The starting design is a 93-residue minibinder, modelled against a polyketide cyclase from Corynebacterium. Every binding outcome here is computed from the interface of a predicted structure, and none is measured.

Target sequence: MSPSSAPPPDQKIYEIARDLPRLPAWASGLASGTLSLIDANSLHLESPMGLVHTEFTPINTYGILDHVVTLPDGTKVLNPFRVIPHDTGSELIFTVRPNENFEEDCQAVAADLERLVALAEK

Starting binder sequence: MSKKSKRKYRTARVYAYEYDKDDEDKKLGLAIYKIIVARDTSLEQVLRRALKKLGLSLDDVLEVEIYPDKIIARVRNKKGNLILVVPFFEKER

Computed backbone of the complex, before any changes:
């Protein structure tokens, strides 16, 4: 499939993003370290800082990819992430929360979203 | 794919940086939007769309900086927090 002149549809982006085994292909911030799938909605990431747990909203038809990250110290971070349909593709929104690496995370998420769209264009 | 018909749409990216009402150096977060607009849409119209997603309008803009490739608009949301709304068009490839 050649590259598209329009953004891919929301269903395709959602399917790629919600296929948790594929996270390392595009989500550098979520996939660094060793990834272990726990169940259909959750995963563990082993990092130098310790174990990080991520739990996604159950599979849905609304384009909701919101997920809660539990850090090794027990802190929970909600990352709102939505894919919104458009007649020629989709619109995306991801909200980055403040942290000690905020500027790095913002740049990483912007790059991740570009990689996700690129995968969906294949 | 070099041979493409002229697209009817293009993508704008909007960064919406939120800062605390009592300490404007304290970052509260960043919302990143990818918004699809008609090809002839101006950055001002993109700004209007972004503000609407935040529950705001152009009347809420406190200051604006206009550059050839982006706008930086300062607004306050209903909580009083400062939002810097920065629309620009993504590079097409």
């Amino acid at each position: 499939m050649s590259p598209s002149s329009a953004p891919p549809p929301d269903q395709k982006i959602y399917e790629i993003a919600r296929d948790l085994p594929r996270l390392p292909a595009w989500a550098s911030g979520l996939a660094s370290g060793t990834l272990s799938l726990i169940d259909a909605n959750s995963l563990h990431l082993e990092s130098p800082m310790g174990l990080v747990h991520t739990e996604f909203t159950p599979i849905n038809t609304y384009g909701i990819l919101d997920h809660v990250v539990t850090l090794p110290d027990g802190t929970k971070v909600l990352n709102p992430f939505r894919v919104i349909p458009h007649d020629t593709g989709s619109e995306l929104i991801f909200t980055v929360r403040p942290n000690e690496n905020f500027e790095e995370d913002c740049q990483a998420v912007a790059a991740d979203l570009e990689r996700l769209v690129a995968l969906a264009e294949k | 794919m070099s041979k493409k018909s002229k697209r009817k749409y293009r993508t704008a990216r909007v960064y919406a940086y939120e800062y605390d009402k009592d300490d404007e150096d304290k970052k509260l977060g960043l919302a990143i939007y990818k918004i699809i607009v008609a090809r002839d849409t101006s950055l001002e119209q993109v700004l209007r769309r972004a503000l609407k997603k935040l529950g705001l309008s152009l009347d809420d803009v406190l200051e604006v900086e206009i550059y050839p490739d982006k706008i930086i608009a300062r607004v306050r949301n209903k909580k009083g927090n400062l939002i810097l709304v920065v629309p620009f068009f993504e590079k097409e490839r």

The binder lays its second strand alongside a target strand, with backbone hydrogen bonds joining binder Leu30, Ile32 and Lys34 to target Val96, Phe94 and Leu92. From the binder's first helix, Arg49 and Lys53 form salt bridges with target Glu91. Each candidate is built on the best design so far, called the reference, and its substitutions carry forward only if it outranks that design.

Arginine in place of Lys53, in the binder's first helix, improves predicted binding. Arginine keeps the salt bridge to target Glu91 and also rests against target Ile84 and Ile93, probably helped by its longer reach and broad, flat tip. Elsewhere, binder Tyr9 gains contact with target Pro8 and a hydrogen bond to target Glu121. This candidate becomes the reference.

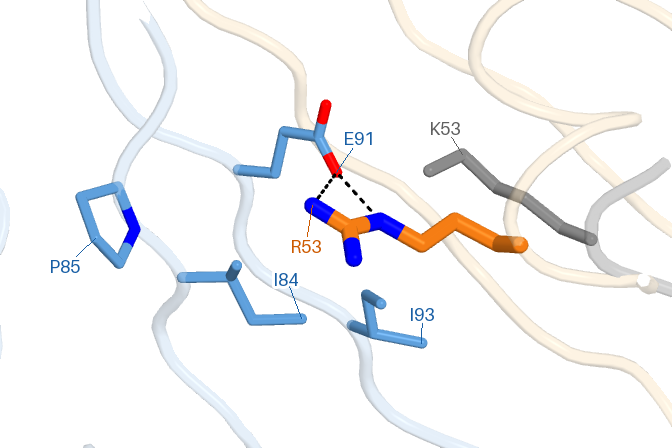
Arginine in place of Lys53 near target Ile84, Glu91 and Ile93, with the old side chain gray, the new one orange and target residues blue. The close-ups each come from a single predicted structure, whose polar contacts are dashed; only those that persist from model to model count as bonds in the text.

Introducing threonine in place of Ile35 into the binder's second strand sharply lowers its predicted affinity. Isoleucine lies against target Glu91, whereas the candidate cannot be placed reliably on the target. The smaller, more polar threonine may cover that surface too poorly.

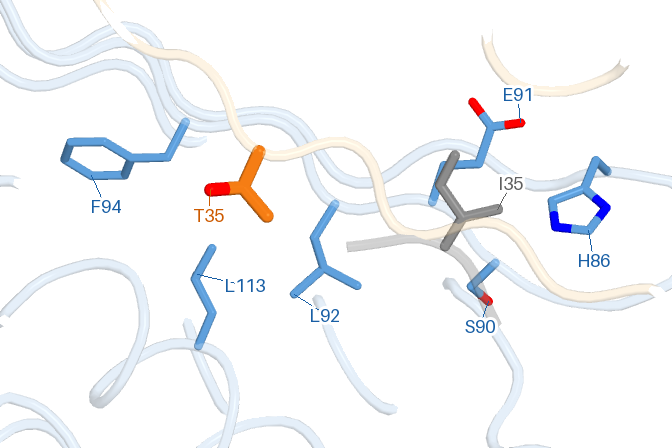
Threonine in place of Ile35, overlaid on the reference pose near target His86 and Glu91.

In this binder, proline in place of Lys34 greatly reduces modelled binding. The second-strand lysine pairs its backbone with target Leu92 and stretches across Leu113, Glu114 and Val117 of a target helix. With proline, no dependable complex emerges. Proline lacks a backbone amide hydrogen and fits strands badly, so it likely disrupts the pairing.

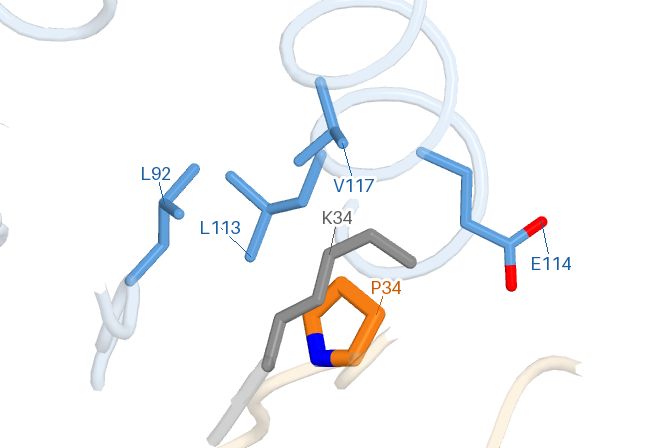
Proline in place of Lys34, with target Leu92, Leu113, Glu114 and Val117.

Asparagine in place of Ile36 is expected to render the binder far less potent at binding the target. This second-strand isoleucine touches target Pro8, Ser90 and Val117, and its backbone bonds to target His86 and Ser90. The candidate's position is uncertain, plausibly because a polar amide suits this partly nonpolar niche poorly.

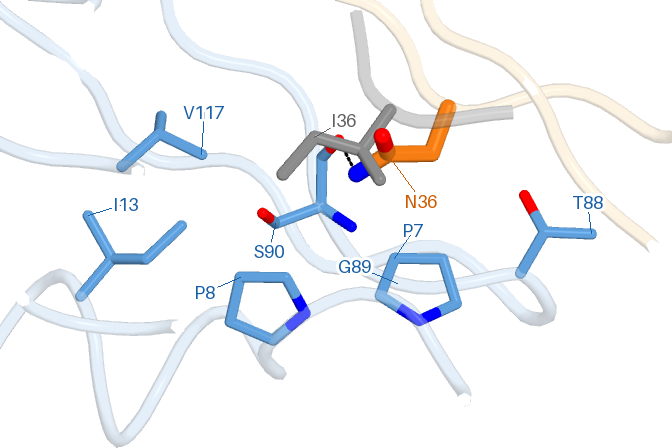
Asparagine in place of Ile36, with target Pro8, Ser90 and Val117.

Applied to this binder, glutamine in place of Tyr33 is predicted to be highly detrimental to binding. The tyrosine, also on the second strand, leans on target Ile93, while glutamine yields no convincing arrangement. A flexible amide may be a poor stand-in for a flat ring against that hydrophobic side chain.

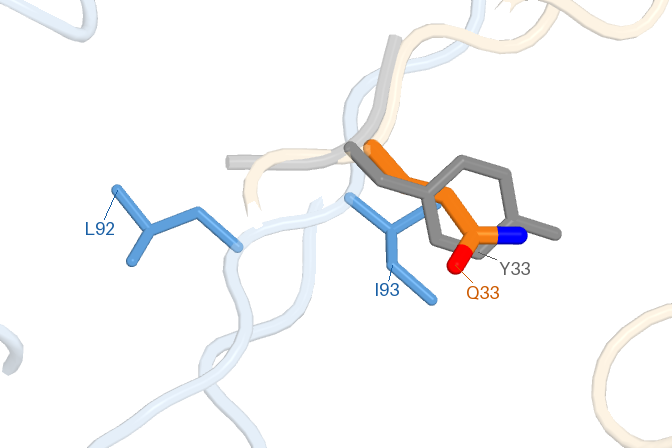
Glutamine in place of Tyr33, with target Leu92 and Ile93.

Here's the takeaway for glutamate in place of Tyr9: predicted binding deteriorates severely. From the binder's first strand, tyrosine covers the target loop from Ser5 to Pro8 and hydrogen-bonds to target Glu121. The candidate has no clear placement. Glutamate removes the ring and would put a negative charge near Glu121, and either could hurt.

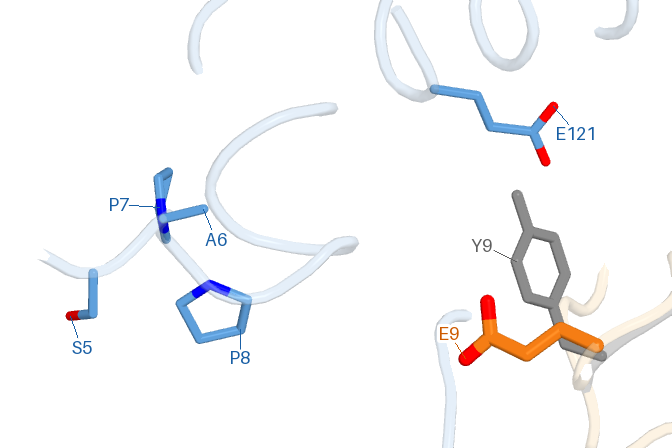
Glutamate in place of Tyr9, with target Ser5 to Pro8 and Glu121.

Phenylalanine in place of both Ile32 and Arg53 greatly weakens computed binding. In the reference, Ile32 on the pairing strand fits against target Cys106 and Val109, and Arg53 bridges to target Glu91. The candidate does not dock convincingly. Crowding at the target helix and loss of the salt bridge are both plausible causes, and their effects cannot be separated.

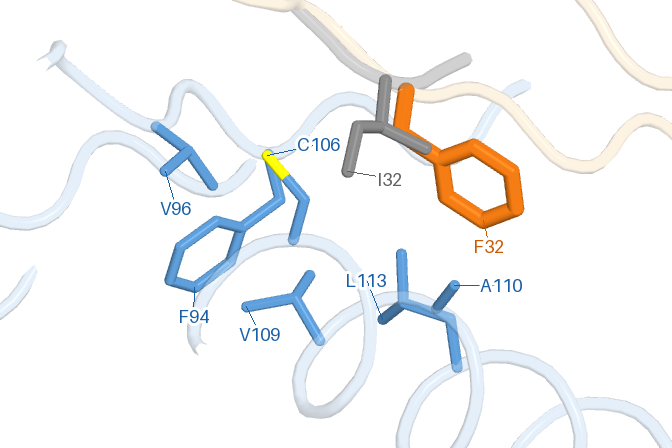
Phenylalanine in place of Ile32, with target Phe94, Cys106 and Val109.

Introducing lysine in place of Ile35 and leucine in place of Ile36 steeply lowers the binder's expected affinity. The isoleucines meet target Glu91 on one face of the strand and target Pro8 and Val117 on the other, but their replacements leave the complex unresolved. Isoleucine branches close to the backbone and favors strands, so losing two may loosen this segment, though neither substitution is tested alone.

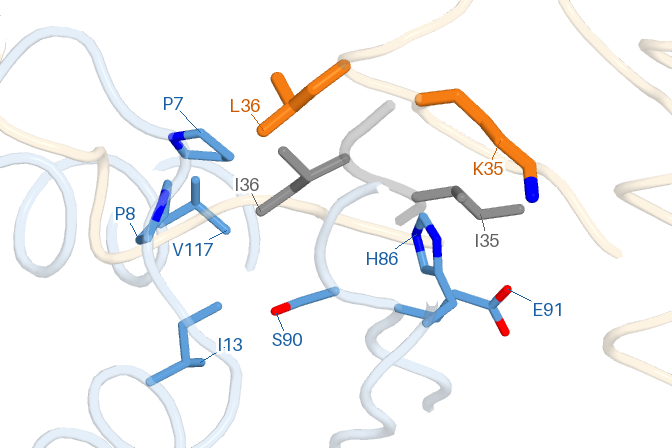
Lysine in place of Ile35 and leucine in place of Ile36, overlaid on the reference pose near target Pro8, Glu91 and Val117.

In this binder, phenylalanine in place of Tyr33 together with arginine in place of Lys34 reduces predicted binding. Phenylalanine still touches target Ile93. Arginine keeps the backbone bond to target Leu92 and the contacts with target Leu113 and Glu114, but misses Val117. Binder Tyr9 and Ile36 also lose target Pro8, suggesting a small shift that either substitution could cause.

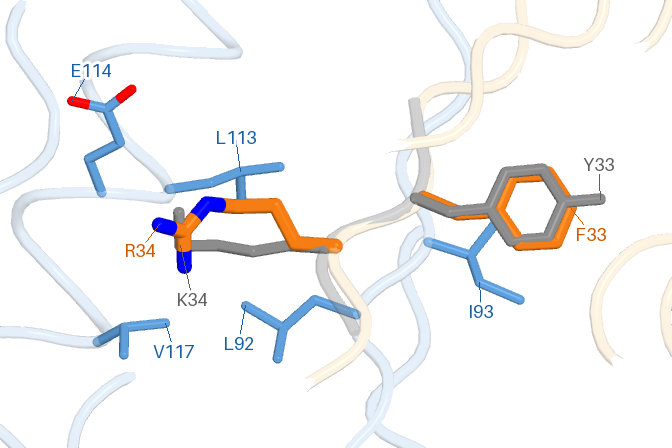
Phenylalanine in place of Tyr33 and arginine in place of Lys34, with target Ile93, Leu113, Glu114 and Val117.

Arginine in place of Lys27 renders the binder much less potent at binding in the prediction. This loop lysine rests on target Phe102 and forms a salt bridge with target Glu103. Arginine preserves the charge yet gives no trustworthy complex, a result the contacts do not explain.

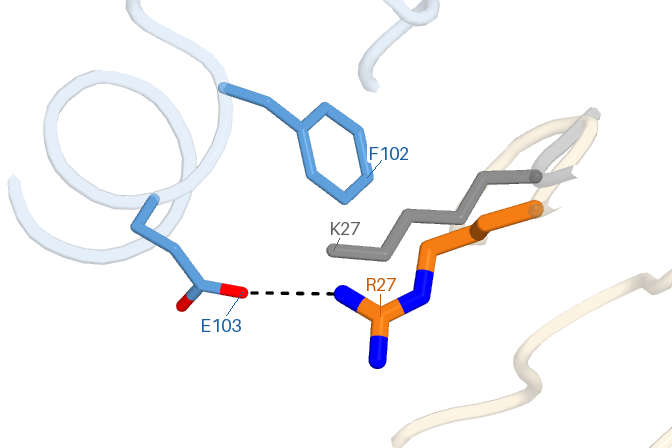
Arginine in place of Lys27, with target Phe102 and Glu103.

Applied together, phenylalanine in place of Leu30 and arginine in place of Tyr33 are predicted to be strongly detrimental to binding. On the reference's second strand, Leu30 nestles against target Phe102 and Cys106, and Tyr33 covers target Ile93. The candidate finds no settled position, perhaps through extra bulk at the first site, loss of the ring at the second, or both.

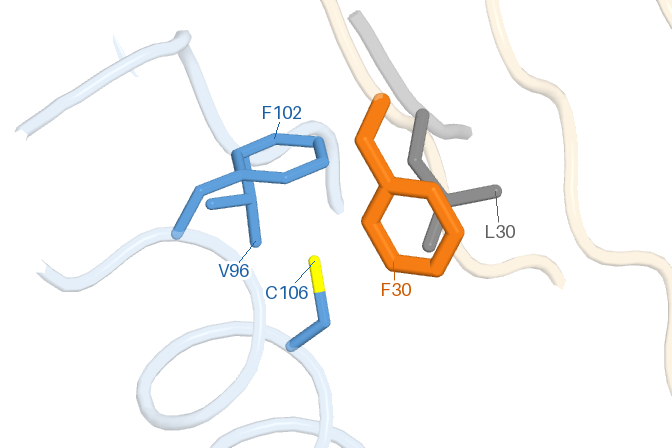
Phenylalanine in place of Leu30, with target Val96, Phe102 and Cys106.

Here's the takeaway for glycine in place of Arg7 with phenylalanine in place of Tyr9: modelled binding deteriorates badly. Both original residues hold target Glu121, the loop arginine by a salt bridge and the tyrosine by a hydrogen bond. Neither new side chain can make such a bond, which may be why the binder's placement becomes uncertain.

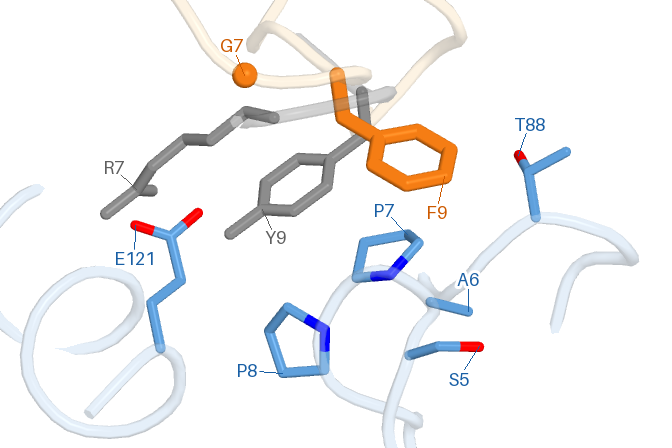
Glycine in place of Arg7 and phenylalanine in place of Tyr9, with target Ser5 to Pro8 and Glu121.

Histidine in place of Tyr33 greatly improves predicted binding. It retains the contact with target Ile93 and adds a hydrogen bond to target Glu91. A compact ring carrying its own hydrogen-bond donor seems to suit both neighbors. Binder Arg13 also engages target Ala110, although binder Lys27 loses its bridge to target Glu103 and binder Ile36 loses target Val117. This candidate, carrying His33 and Arg53, becomes the reference.

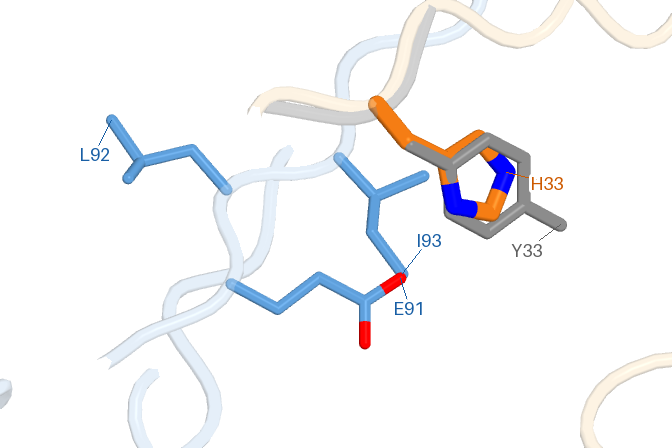
Histidine in place of Tyr33, with target Glu91, Leu92 and Ile93.

Introducing lysine in place of Arg53 into the binder drastically lowers its computed affinity. Arginine touches target Ile84 and bridges to target Glu91, while the lysine candidate cannot be positioned with confidence. This again suggests that charge alone is not the whole contribution. Lysine does make the bridge in the starting design, however, so the contacts leave the size of the drop unexplained.

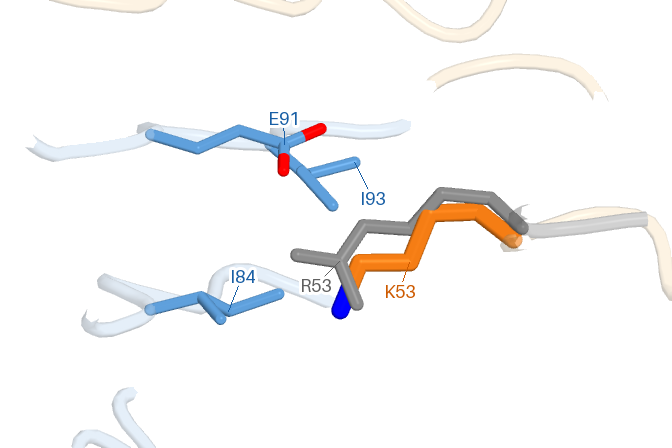
Lysine in place of Arg53, with target Ile84, Glu91 and Ile93.

In this binder, lysine in place of Arg13 strongly reduces predicted binding. The first-strand arginine lies against target Ala110 and hydrogen-bonds to its backbone. Lysine instead forms a salt bridge with target Glu114, and binder Tyr9, Ile36 and Ala38 lose target Pro8, Ser90 and Thr88, respectively. The new charge pair apparently cannot offset those losses.

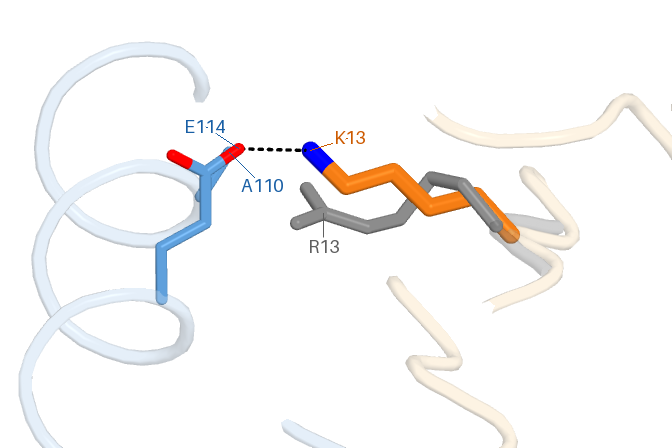
Lysine in place of Arg13, with target Ala110 and Glu114.

Valine in place of Ile36 and methionine in place of Arg49 are expected to render the binder far less potent at binding. Valine keeps the backbone bonds and adds one to target Thr88, but trades packing against target Pro8, Gly89 and Ser90 for Pro7. On the binder's helix, uncharged methionine still touches target His86 but gives up the bridge to target Glu91. Either change could contribute, as could the hydrogen bonds lost by binder Tyr9 and Arg13.

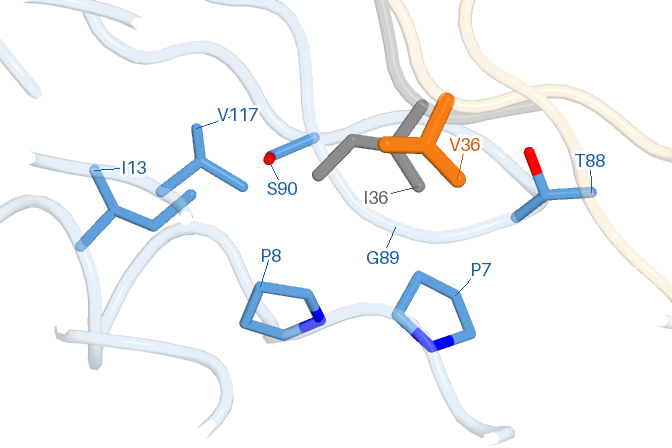
Valine in place of Ile36, with target Pro7, Pro8, Thr88 and Ser90.

Applied to this binder, leucine in place of both Lys27 and Val85 is predicted to be beneficial for binding. Leu27 keeps the contact with target Phe102 and adds target Pro98, a nonpolar pair that plausibly suits leucine. Binder Ile36 also regains target Val117. Position 85, on the binder's fifth strand, makes no consistent target contact before or after, but could act through the fold, so the credit belongs to the pair. This candidate becomes the reference.

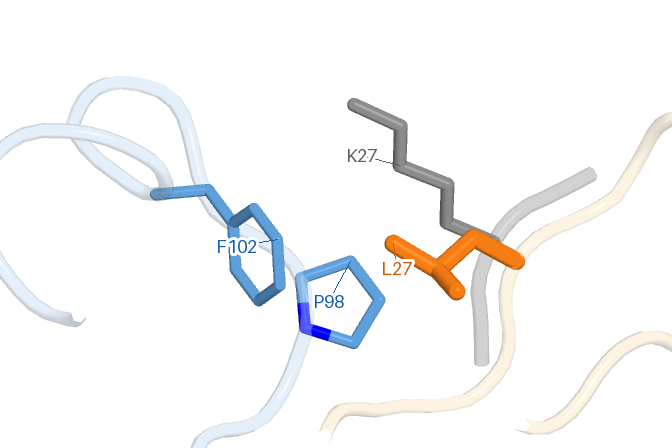
Leucine in place of Lys27, with target Pro98 and Phe102.

Here's the takeaway for arginine in place of Ile36: predicted binding deteriorates sharply. Arginine gains a salt bridge to target Glu121 and a backbone bond to target Thr88, but abandons target Pro8, His86, Ser90 and Val117. Binder Arg7 and Tyr9 lose their own bonds to Glu121, so the newcomer appears to compete for a partner already in use. The reference stands.

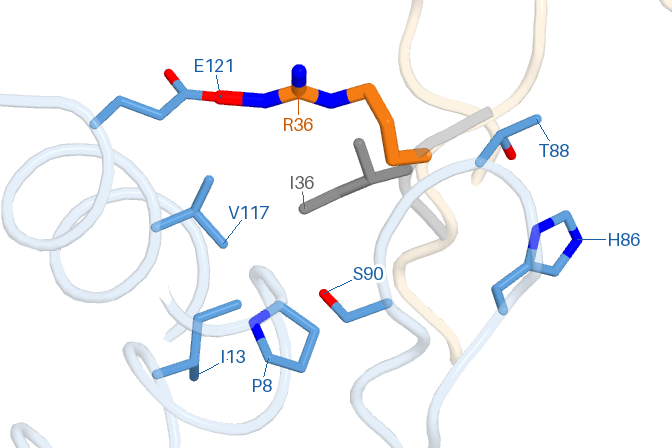
Arginine in place of Ile36, with target Pro8, Thr88, Val117 and Glu121.

The best design overall has leucine in place of Lys27 and Val85, histidine in place of Tyr33 and arginine in place of Lys53. It is predicted to bind far better than the starting design, with a confidently modelled interface.

Final binder sequence: MSKKSKRKYRTARVYAYEYDKDDEDKLLGLAIHKIIVARDTSLEQVLRRALKRLGLSLDDVLEVEIYPDKIIARVRNKKGNLILLVPFFEKER

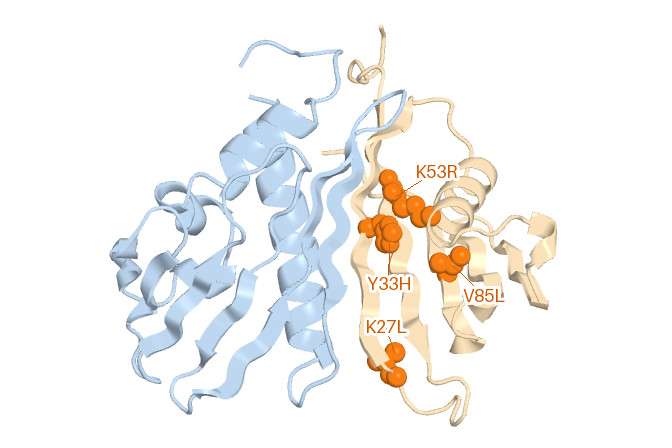
The whole final complex, with the target pale blue, the binder pale orange and side chains that differ from the start as orange spheres.

Against this target, the predictions favor a binder strand that pairs through positions 30, 32, 34 and 36, with leucine at 30, isoleucines at 32, 35 and 36, and lysine at 34 lying across the target helix. Around target Glu91 and Ile93, they favor side chains that combine packing with a polar bond, namely binder His33 and Arg53. At the edges, they favor keeping binder Arg7 and Tyr9 on target Glu121, binder Arg13 on target Ala110 and binder Arg49 on target His86. Binder Leu27 appears to suit target Pro98 and Phe102, though it is only assessed alongside Leu85.

The predictions disfavor proline in the pairing strand, polar or charged replacements for binder Ile35 and Ile36, and an acidic residue at binder position 9. Phenylalanine at 30 or 32 is also suspect, although it appears only in double substitutions. Lysine and arginine are not interchangeable in these models: arginine is preferred at binder positions 13 and 53, yet fares far worse at 27.